# Fitting a minibinder to the helical face of a DUF5082 protein

The site on this DUF5082 domain-containing protein mixes oily and aromatic side chains with acidic and basic ones. A binder has to cover the nonpolar surface while leaving each nearby charge with either water or a suitable partner. All structures and binding effects described here are predicted by computer, and none is measured in the laboratory.

Target sequence: MSLSEMLHHLHMGIENKRAEFDEMISRLKTAKSNIRTEQDLAQSDIKEIKKPALDSSWKGERGTDFHRHRKDAYSVMHDVVNNEYEKYITEIDQKILHFELKKMELAVASNFAGRAQDVMEKGEDFAKDVKHLIERGWKAL

Starting 63-residue minibinder: MTPREALERLLATVTPPPGGELSPDDAEFYAALASGDGDSVIGEIRLALRIARYEREFREPLS

The predicted pose of the binder on its target:
Amino acid sequence: MSLSEMLHHLHMGIENKRAEFDEMISRLKTAKSNIRTEQDLAQSDIKEIKKPALDSSWKGERGTDFHRHRKDAYSVMHDVVNNEYEKYITEIDQKILHFELKKMELAVASNFAGRAQDVMEKGEDFAKDVKHLIERGWKAL
Amino acid sequence: MTPREALERLLATVTPPPGGELSPDDAEFYAALASGDGDSVIGEIRLALRIARYEREFREPLS
Repeated sequence: MSLSEMLHHLHMGIENKRAEFDEMISRLKTAKSNIRTEQDLAQSDIKEIKKPALDSSWKGERGTDFHRHRKDAYSVMHDVVNNEYEKYITEIDQKILHFELKKMELAVASNFAGRAQDVMEKGEDFAKDVKHLIERGWKAL
Repeated sequence: MTPREALERLLATVTPPPGGELSPDDAEFYAALASGDGDSVIGEIRLALRIARYEREFREPLS
């Protein structure tokens, strides 16, 4: 296999991998957007838990239980809506960054592979250095 | 305690006990629910369903 043929195959493999990472990033961004939408709606809904203010018709065992359970539900849901949702979004952002960095590394390798003829025209020693870099990128795939 | 558990307990308080006679205060509580003060309970149930949907559709697949 010629160096030119090897560089072509590597270039195509790199571009296919970059497209896979693009799709993964797109799915993660959609999930993040959906979570943000649900968080905004839930933050609005949680305010309704504290309504109405209790008055004399909320006495007795049932009223006392209702007040206590409403307070507990508010506390639990407030934590989920404001803290757990943010943790999930942070994890998604970390995964997006991970794939963005991998895409950047492959973009560098693709530039080398796409300039194979210029490299080969500069001589054997320079071509050896580029060949080693491309072989490393091929194995990373 | 999970959000589902908290809301199940709250929903249970709005269900009258079977067969028993209510105290005057408890009867007044259920009358207040029927008159419209129960809108906060309906809002609570709506929020629980939203959170349960989040747990089913987003949290579990990402775990």

The binder's first helix lies along the target from Asp65 to Val80, its second meets the region around target Arg62, and its third stretches from target Ile49 to Tyr88. Each candidate is made from, and compared with, the current lead, which is initially this starting design.

## 1. Y54K

With Y54K, the binder is far more likely to bind, by the model. In helix 3, Tyr54 rests against target Tyr85 and Tyr88, whereas lysine lies against target Glu38. A positive side chain plausibly suits this acidic neighbour, although no salt bridge appears between them. Elsewhere, binder Glu44 gains a salt bridge to target Arg70, and binder Arg53 loses its bridge to Glu38. This candidate becomes the current lead.

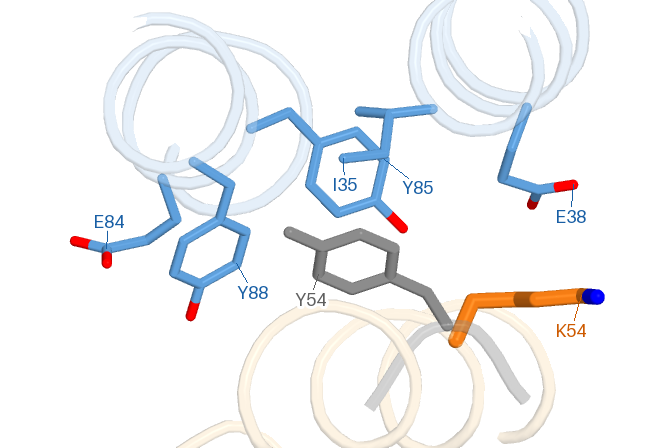
Y54K, with the old side chain in gray, the new one in orange, and target residues including Glu38, Tyr85 and Tyr88 in blue. Only one of the repeated predictions is pictured each time, with dashes for its possible hydrogen bonds; only those that persist from model to model count as bonds in the text.

## 2. L10Q and R59S

Together, L10Q and R59S make predicted binding much weaker. Leu10 in helix 1 nestles among target Phe66, His69 and Arg70, and Arg59 in helix 3 leans on target Tyr88. The candidate cannot be placed reliably. Losing leucine's nonpolar surface may be costly, but its effect cannot be separated from the other mutation's.

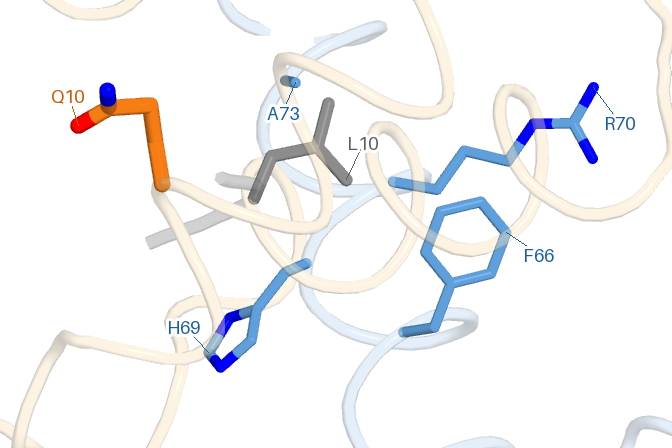
L10Q overlaid on the earlier pose, near target Phe66, His69 and Arg70.

## 3. E28Y and R59L

E28Y with R59L gives a much poorer predicted binder. Glu28 in helix 2 grazes target Ser56 and Ser57, and tyrosine only brushes Ser57. Leu59 keeps arginine's contact with target Tyr88, though binder Phe58 loses its own. These modest changes do not explain so large a drop.

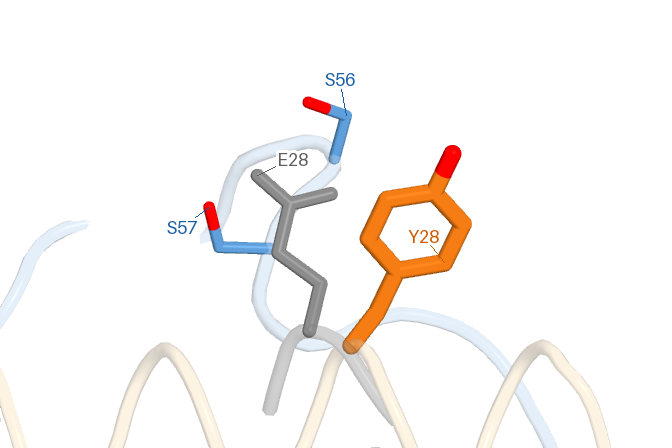
E28Y beside target Ser56 and Ser57.

## 4. D37L and F58M

The helix 3 mutations D37L and F58M leave the candidate far less likely to bind, by the model. Asp37 only skims target Pro52 and Leu54, but Phe58 sits among target Asn34, Ile35, Glu38, Tyr85 and Tyr88. Flexible methionine may replace that broad ring poorly, although no dependable structure emerges and either mutation could be responsible.

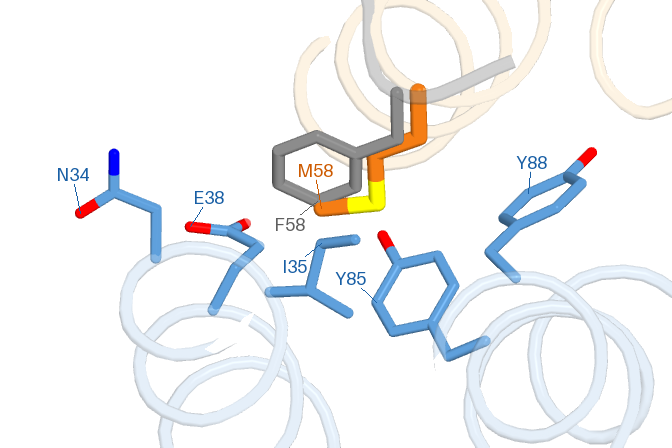
F58M among target Asn34, Ile35, Glu38, Tyr85 and Tyr88.

## 5. E44V and K54R

With E44V and K54R, predicted binding is weaker. In helix 3, valine gives up Glu44's contact with target Ile49 and its salt bridge to Arg70. Binder Arg54 stays positive but leaves target Glu38 for a faint contact with Tyr85. Conserving a charge does not guarantee conserving its contacts.

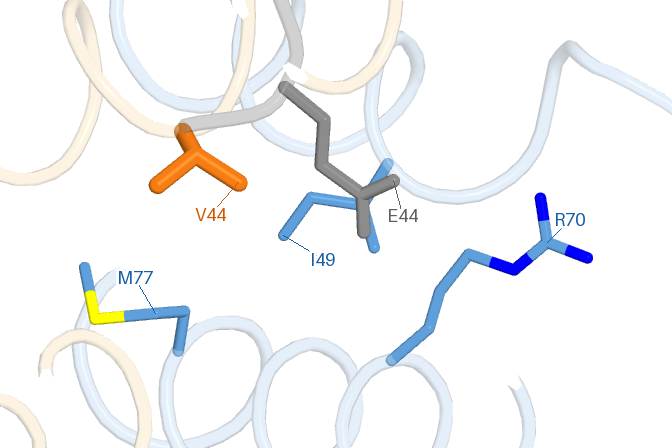
E44V with target Ile49, Arg70 and Met77.

## 6. E55L and L62Y

Combining E55L and L62Y weakens predicted binding sharply. In helix 3, Glu55 touches target Val80 and hydrogen-bonds to Tyr88, while Leu62 meets target Tyr88, Glu91 and Lys95. A leucine side chain cannot make that hydrogen bond, and tyrosine needs more room at position 62. With the binder's placement uncertain, both explanations remain guesses.

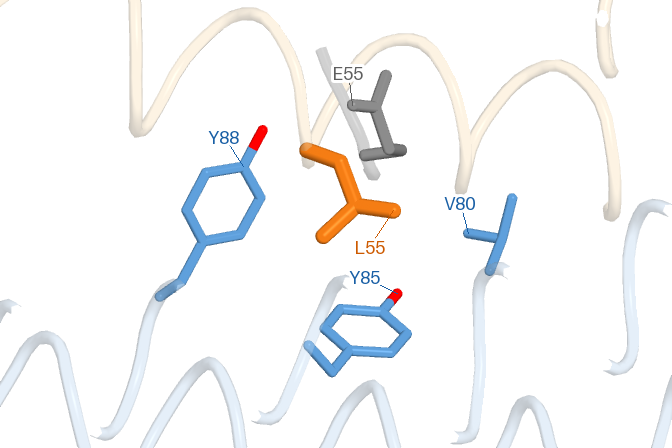
E55L near target Val80, Tyr85 and Tyr88.

## 7. A6L and T13I

A6L plus T13I yields a far poorer predicted binder. Both sit in helix 1, with Ala6 against target Ala73 and Val76, and Thr13 against target Asp65 and Phe66. The model finds no trustworthy arrangement, perhaps because larger side chains crowd a helix that already lies close to the target.

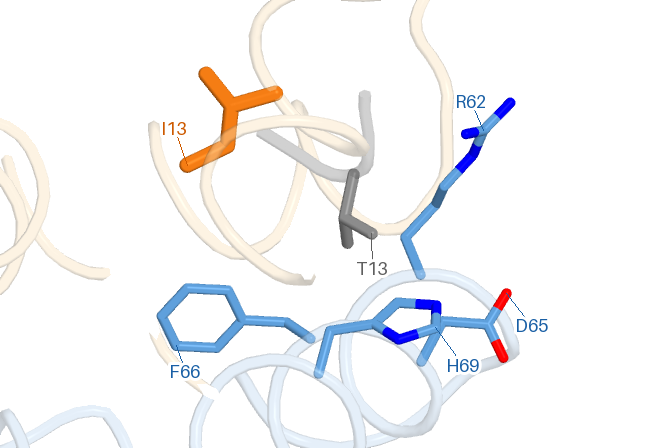
T13I overlaid on the earlier pose, with target Arg62, Asp65, Phe66 and His69.

## 8. D25S and K54H

After D25S and K54H, the model rates binding as much less likely. Asp25 in helix 2 rests on the target loop at Lys59 and Gly60, and binder Lys54 adjoins target Glu38. Serine and mostly neutral histidine each remove a charge, which may matter, but their new contacts cannot be established.

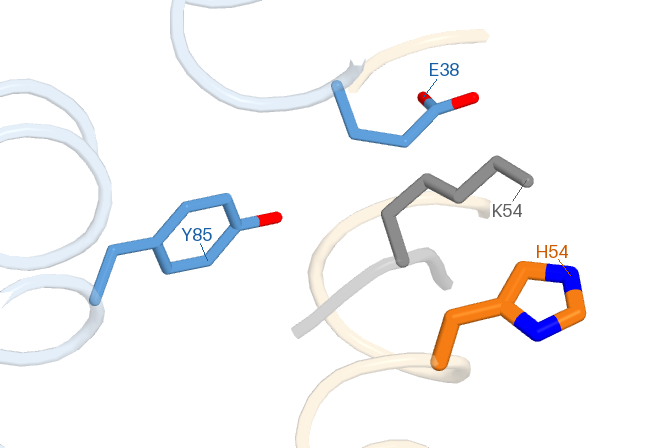
K54H near target Glu38 and Tyr85.

## 9. E44Q

E44Q leaves predicted binding about the same. Glutamine keeps the contacts with target Ile49 and Arg70, trading the salt bridge for a hydrogen bond to Arg70's backbone. The negative charge therefore seems dispensable when a polar side chain of similar length takes over. The current lead keeps Glu44.

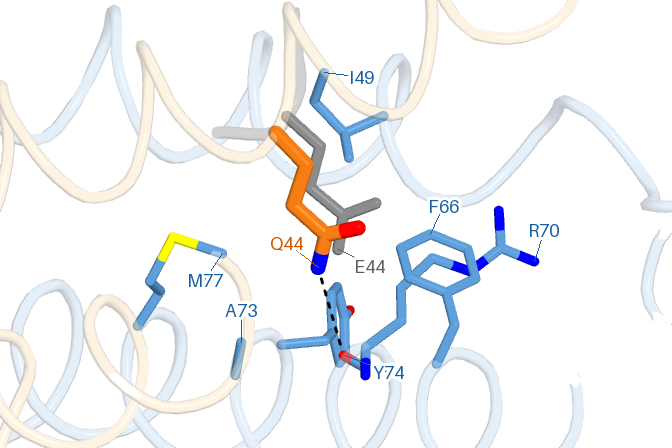
E44Q with surrounding target residues, including Ile49 and Arg70.

## 10. S40P and E55D

S40P with E55D produces a better predicted binder. Near the start of helix 3, where proline is often tolerated, Pro40 keeps serine's light contact with target Lys50 but not with Pro52. The shorter Asp55 still reaches target Val80 and hydrogen-bonds to Tyr88, and binder Pro17 now touches target Arg62. These contacts do not reveal which mutation helps. Both pass into the current lead.

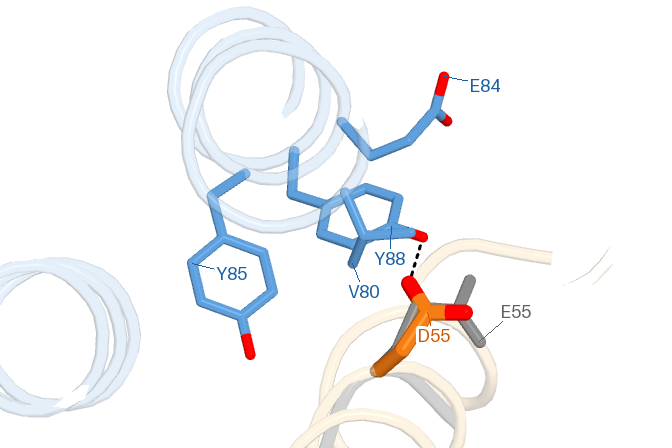
E55D near target Val80, Glu84, Tyr85 and Tyr88.

## 11. M1F

M1F makes predicted binding far weaker. The binder's terminal methionine lies across target Asp72 and Val76, and with phenylalanine the complex is no longer modelled reliably. A rigid ring may fit this partly acidic surface less well than a flexible chain.

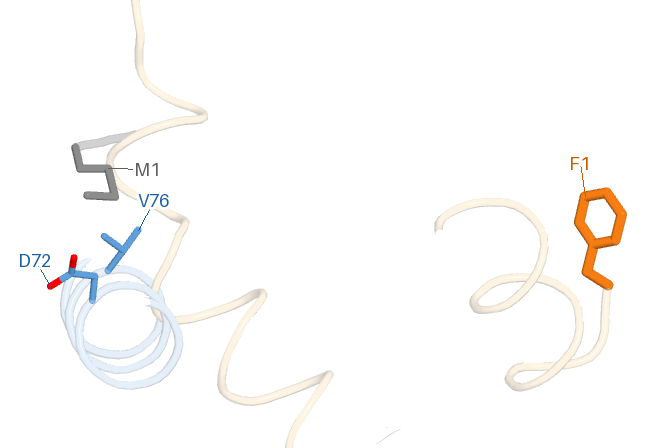
M1F overlaid on the earlier pose, beside target Asp72 and Val76.

## 12. E44L and L62K

Carrying E44L and L62K, this candidate is less likely to bind, by the model. Binder Leu44 still touches target Ile49 and Arg70 but offers no polar bond. Binder Lys62 loses leucine's hold on target Tyr88 and Glu91. Either loss could account for the decline.

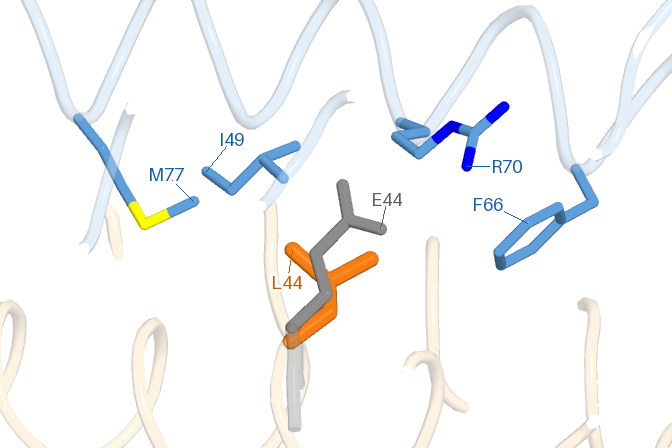
E44L with target Ile49, Phe66, Arg70 and Met77.

## 13. D26N and A48W

D26N and A48W together give a much poorer predicted binder. Asp26 in helix 2 hydrogen-bonds to the backbone of target Glu61 and Arg62, despite Glu61's like charge. Asparagine stays against Arg62 but loses those bonds. In helix 3, Ala48 just brushes target Met77, whereas tryptophan reaches target Ile49 and Ala73. The lost bonds may outweigh the added contact, or the bulky ring may itself fit badly.

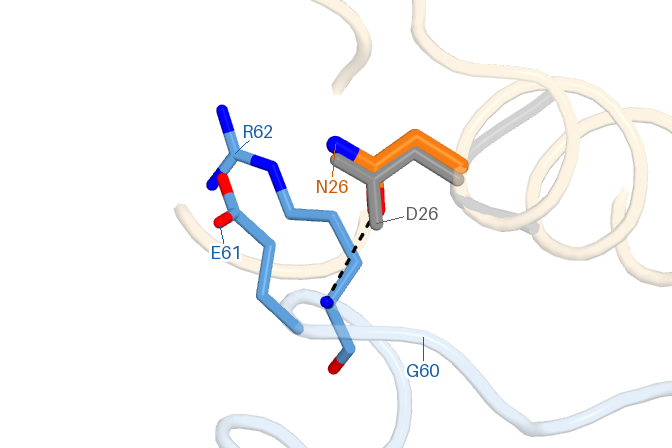
D26N beside target Gly60, Glu61 and Arg62.

## 14. E28A

With E28A alone, predicted binding falls steeply. In the current lead, Glu28 hydrogen-bonds to target Ser56. Alanine makes no lasting contact, the binder shifts, and its Ala6, Leu10 and Pro17 lose touch with target Val76, Arg70 and Arg62, respectively. This peripheral glutamate may help position the whole binder.

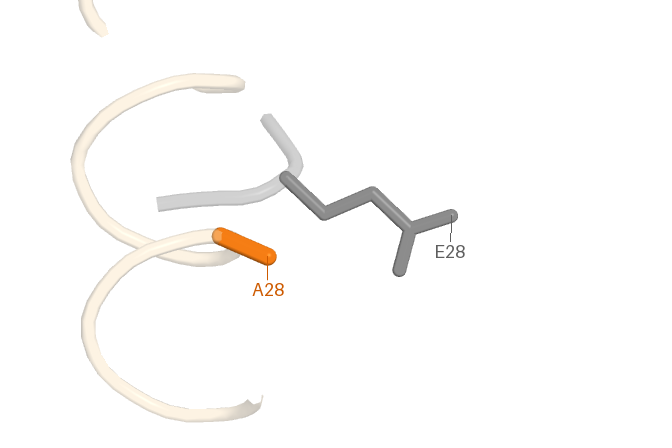
E28A, with the earlier binder overlaid on the new pose.

## 15. A48Y

A48Y makes predicted binding much stronger. Where alanine scarcely reaches target Met77, tyrosine settles among target Ile49, Ala73, Tyr74 and Met77, apparently filling a largely nonpolar hollow. Binder Pro3 and Leu7 also gain contact with Met77, while Leu47 loses it. An aromatic ring can thus fit here, though tryptophan's separate effect remains unknown. Tyr48 joins the current lead.

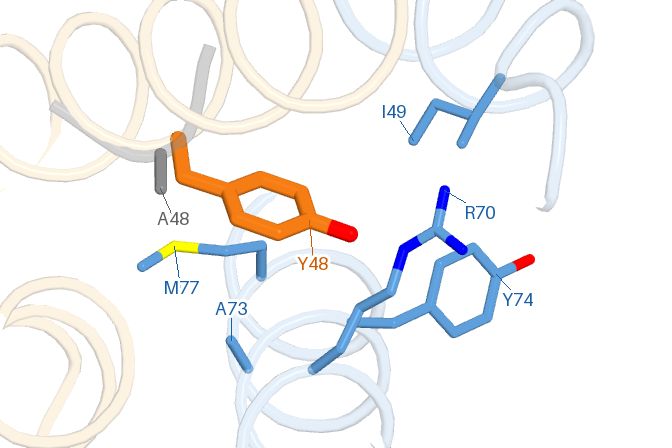
A48Y among target Ile49, Arg70, Ala73, Tyr74 and Met77.

## 16. T13N

The T13N candidate is far less likely to bind, by the model. Binder Thr13 now lies against target Asp65, Phe66 and His69, and its backbone hydrogen-bonds to target Arg62. With asparagine, the binder's position is unresolved. Threonine's compact shape may be important, which would also fit the earlier result involving isoleucine.

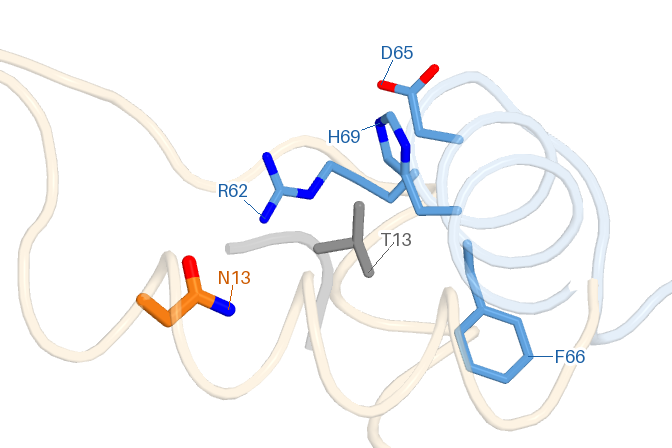
T13N overlaid on the earlier pose, near target Arg62, Asp65, Phe66 and His69.

## 17. F29Y and K54Y

Pairing F29Y with K54Y greatly weakens predicted binding. Phe29 in helix 2 is tucked among target Trp58, Arg62, Gly63 and Phe66, where an added hydroxyl may be hard to accommodate. K54Y removes the lysine beside target Glu38, reversing an earlier gain. No reliable complex results, and the reversal alone could explain the drop.

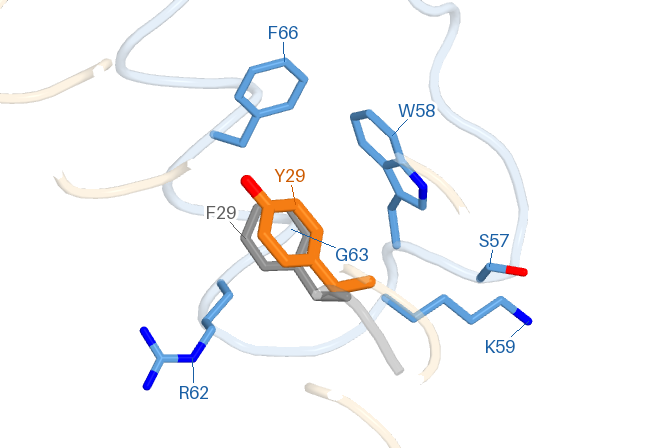
F29Y among target residues including Trp58, Arg62, Gly63 and Phe66.

## 18. R9F

R9F results in a far poorer predicted binder. Arg9 in helix 1 lies against target His69, and the phenylalanine version cannot be positioned with confidence. A long, polar side chain may suit this spot, but the old contact alone does not explain the size of the effect.

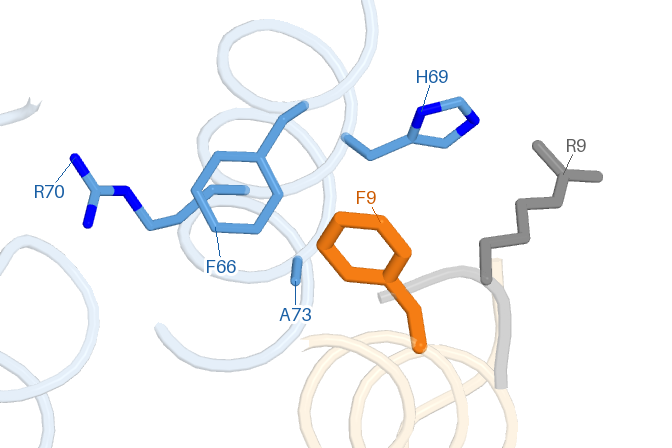
R9F near target Phe66, His69, Arg70 and Ala73.

## The resulting design

Candidate 15 is the best overall. It carries S40P, A48Y, Y54K and E55D, has a confidently modelled interface, and is a far better predicted binder than the starting design.

Final sequence: MTPREALERLLATVTPPPGGELSPDDAEFYAALASGDGDPVIGEIRLYLRIARKDREFREPLS

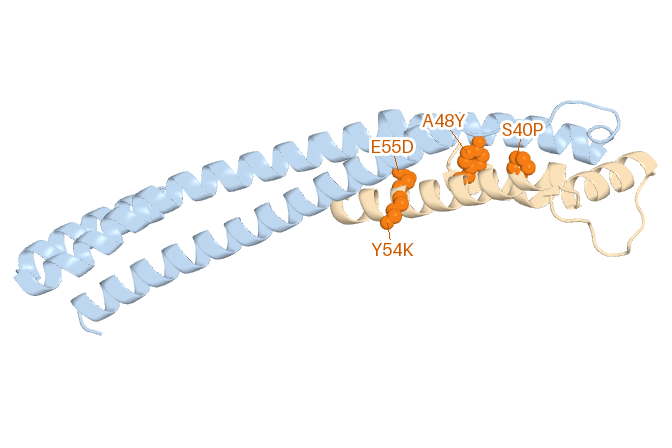
The final complex, with the target in pale blue, the binder in pale orange, and side chains that differ from the start as orange spheres.

## What this target wants from a binder

The clearest predicted gains come from tyrosine at binder position 48, against target Ile49, Ala73, Tyr74 and Met77, and lysine at 54, beside target Glu38. Around them, binder Leu47, Ile51 and Phe58 supply nonpolar contact along helix 3. The predictions favor Pro40 and Asp55 as a pair, with Asp55 preserving the hydrogen bond to target Tyr88. Position 44 accepts either glutamate or glutamine opposite target Arg70.

In the other helices, the modelled interface rests on nonpolar Leu10 and Phe29 around target Phe66, and on Asp26 bonding to the target backbone. Keeping these and Phe58 is prudent, although each is changed only alongside another mutation. Single mutations give more direct support for flexible Met1, long and charged Arg9, compact Thr13 and hydrogen-bonding Glu28.

The predictions discourage phenylalanine at binder positions 1 and 9, asparagine at 13 and alanine at 28. Less certainly, they also argue against nonpolar replacements at 44 and 55. They favor adding bulk where the target appears to leave nonpolar space unfilled, while preserving the polar bonds around it.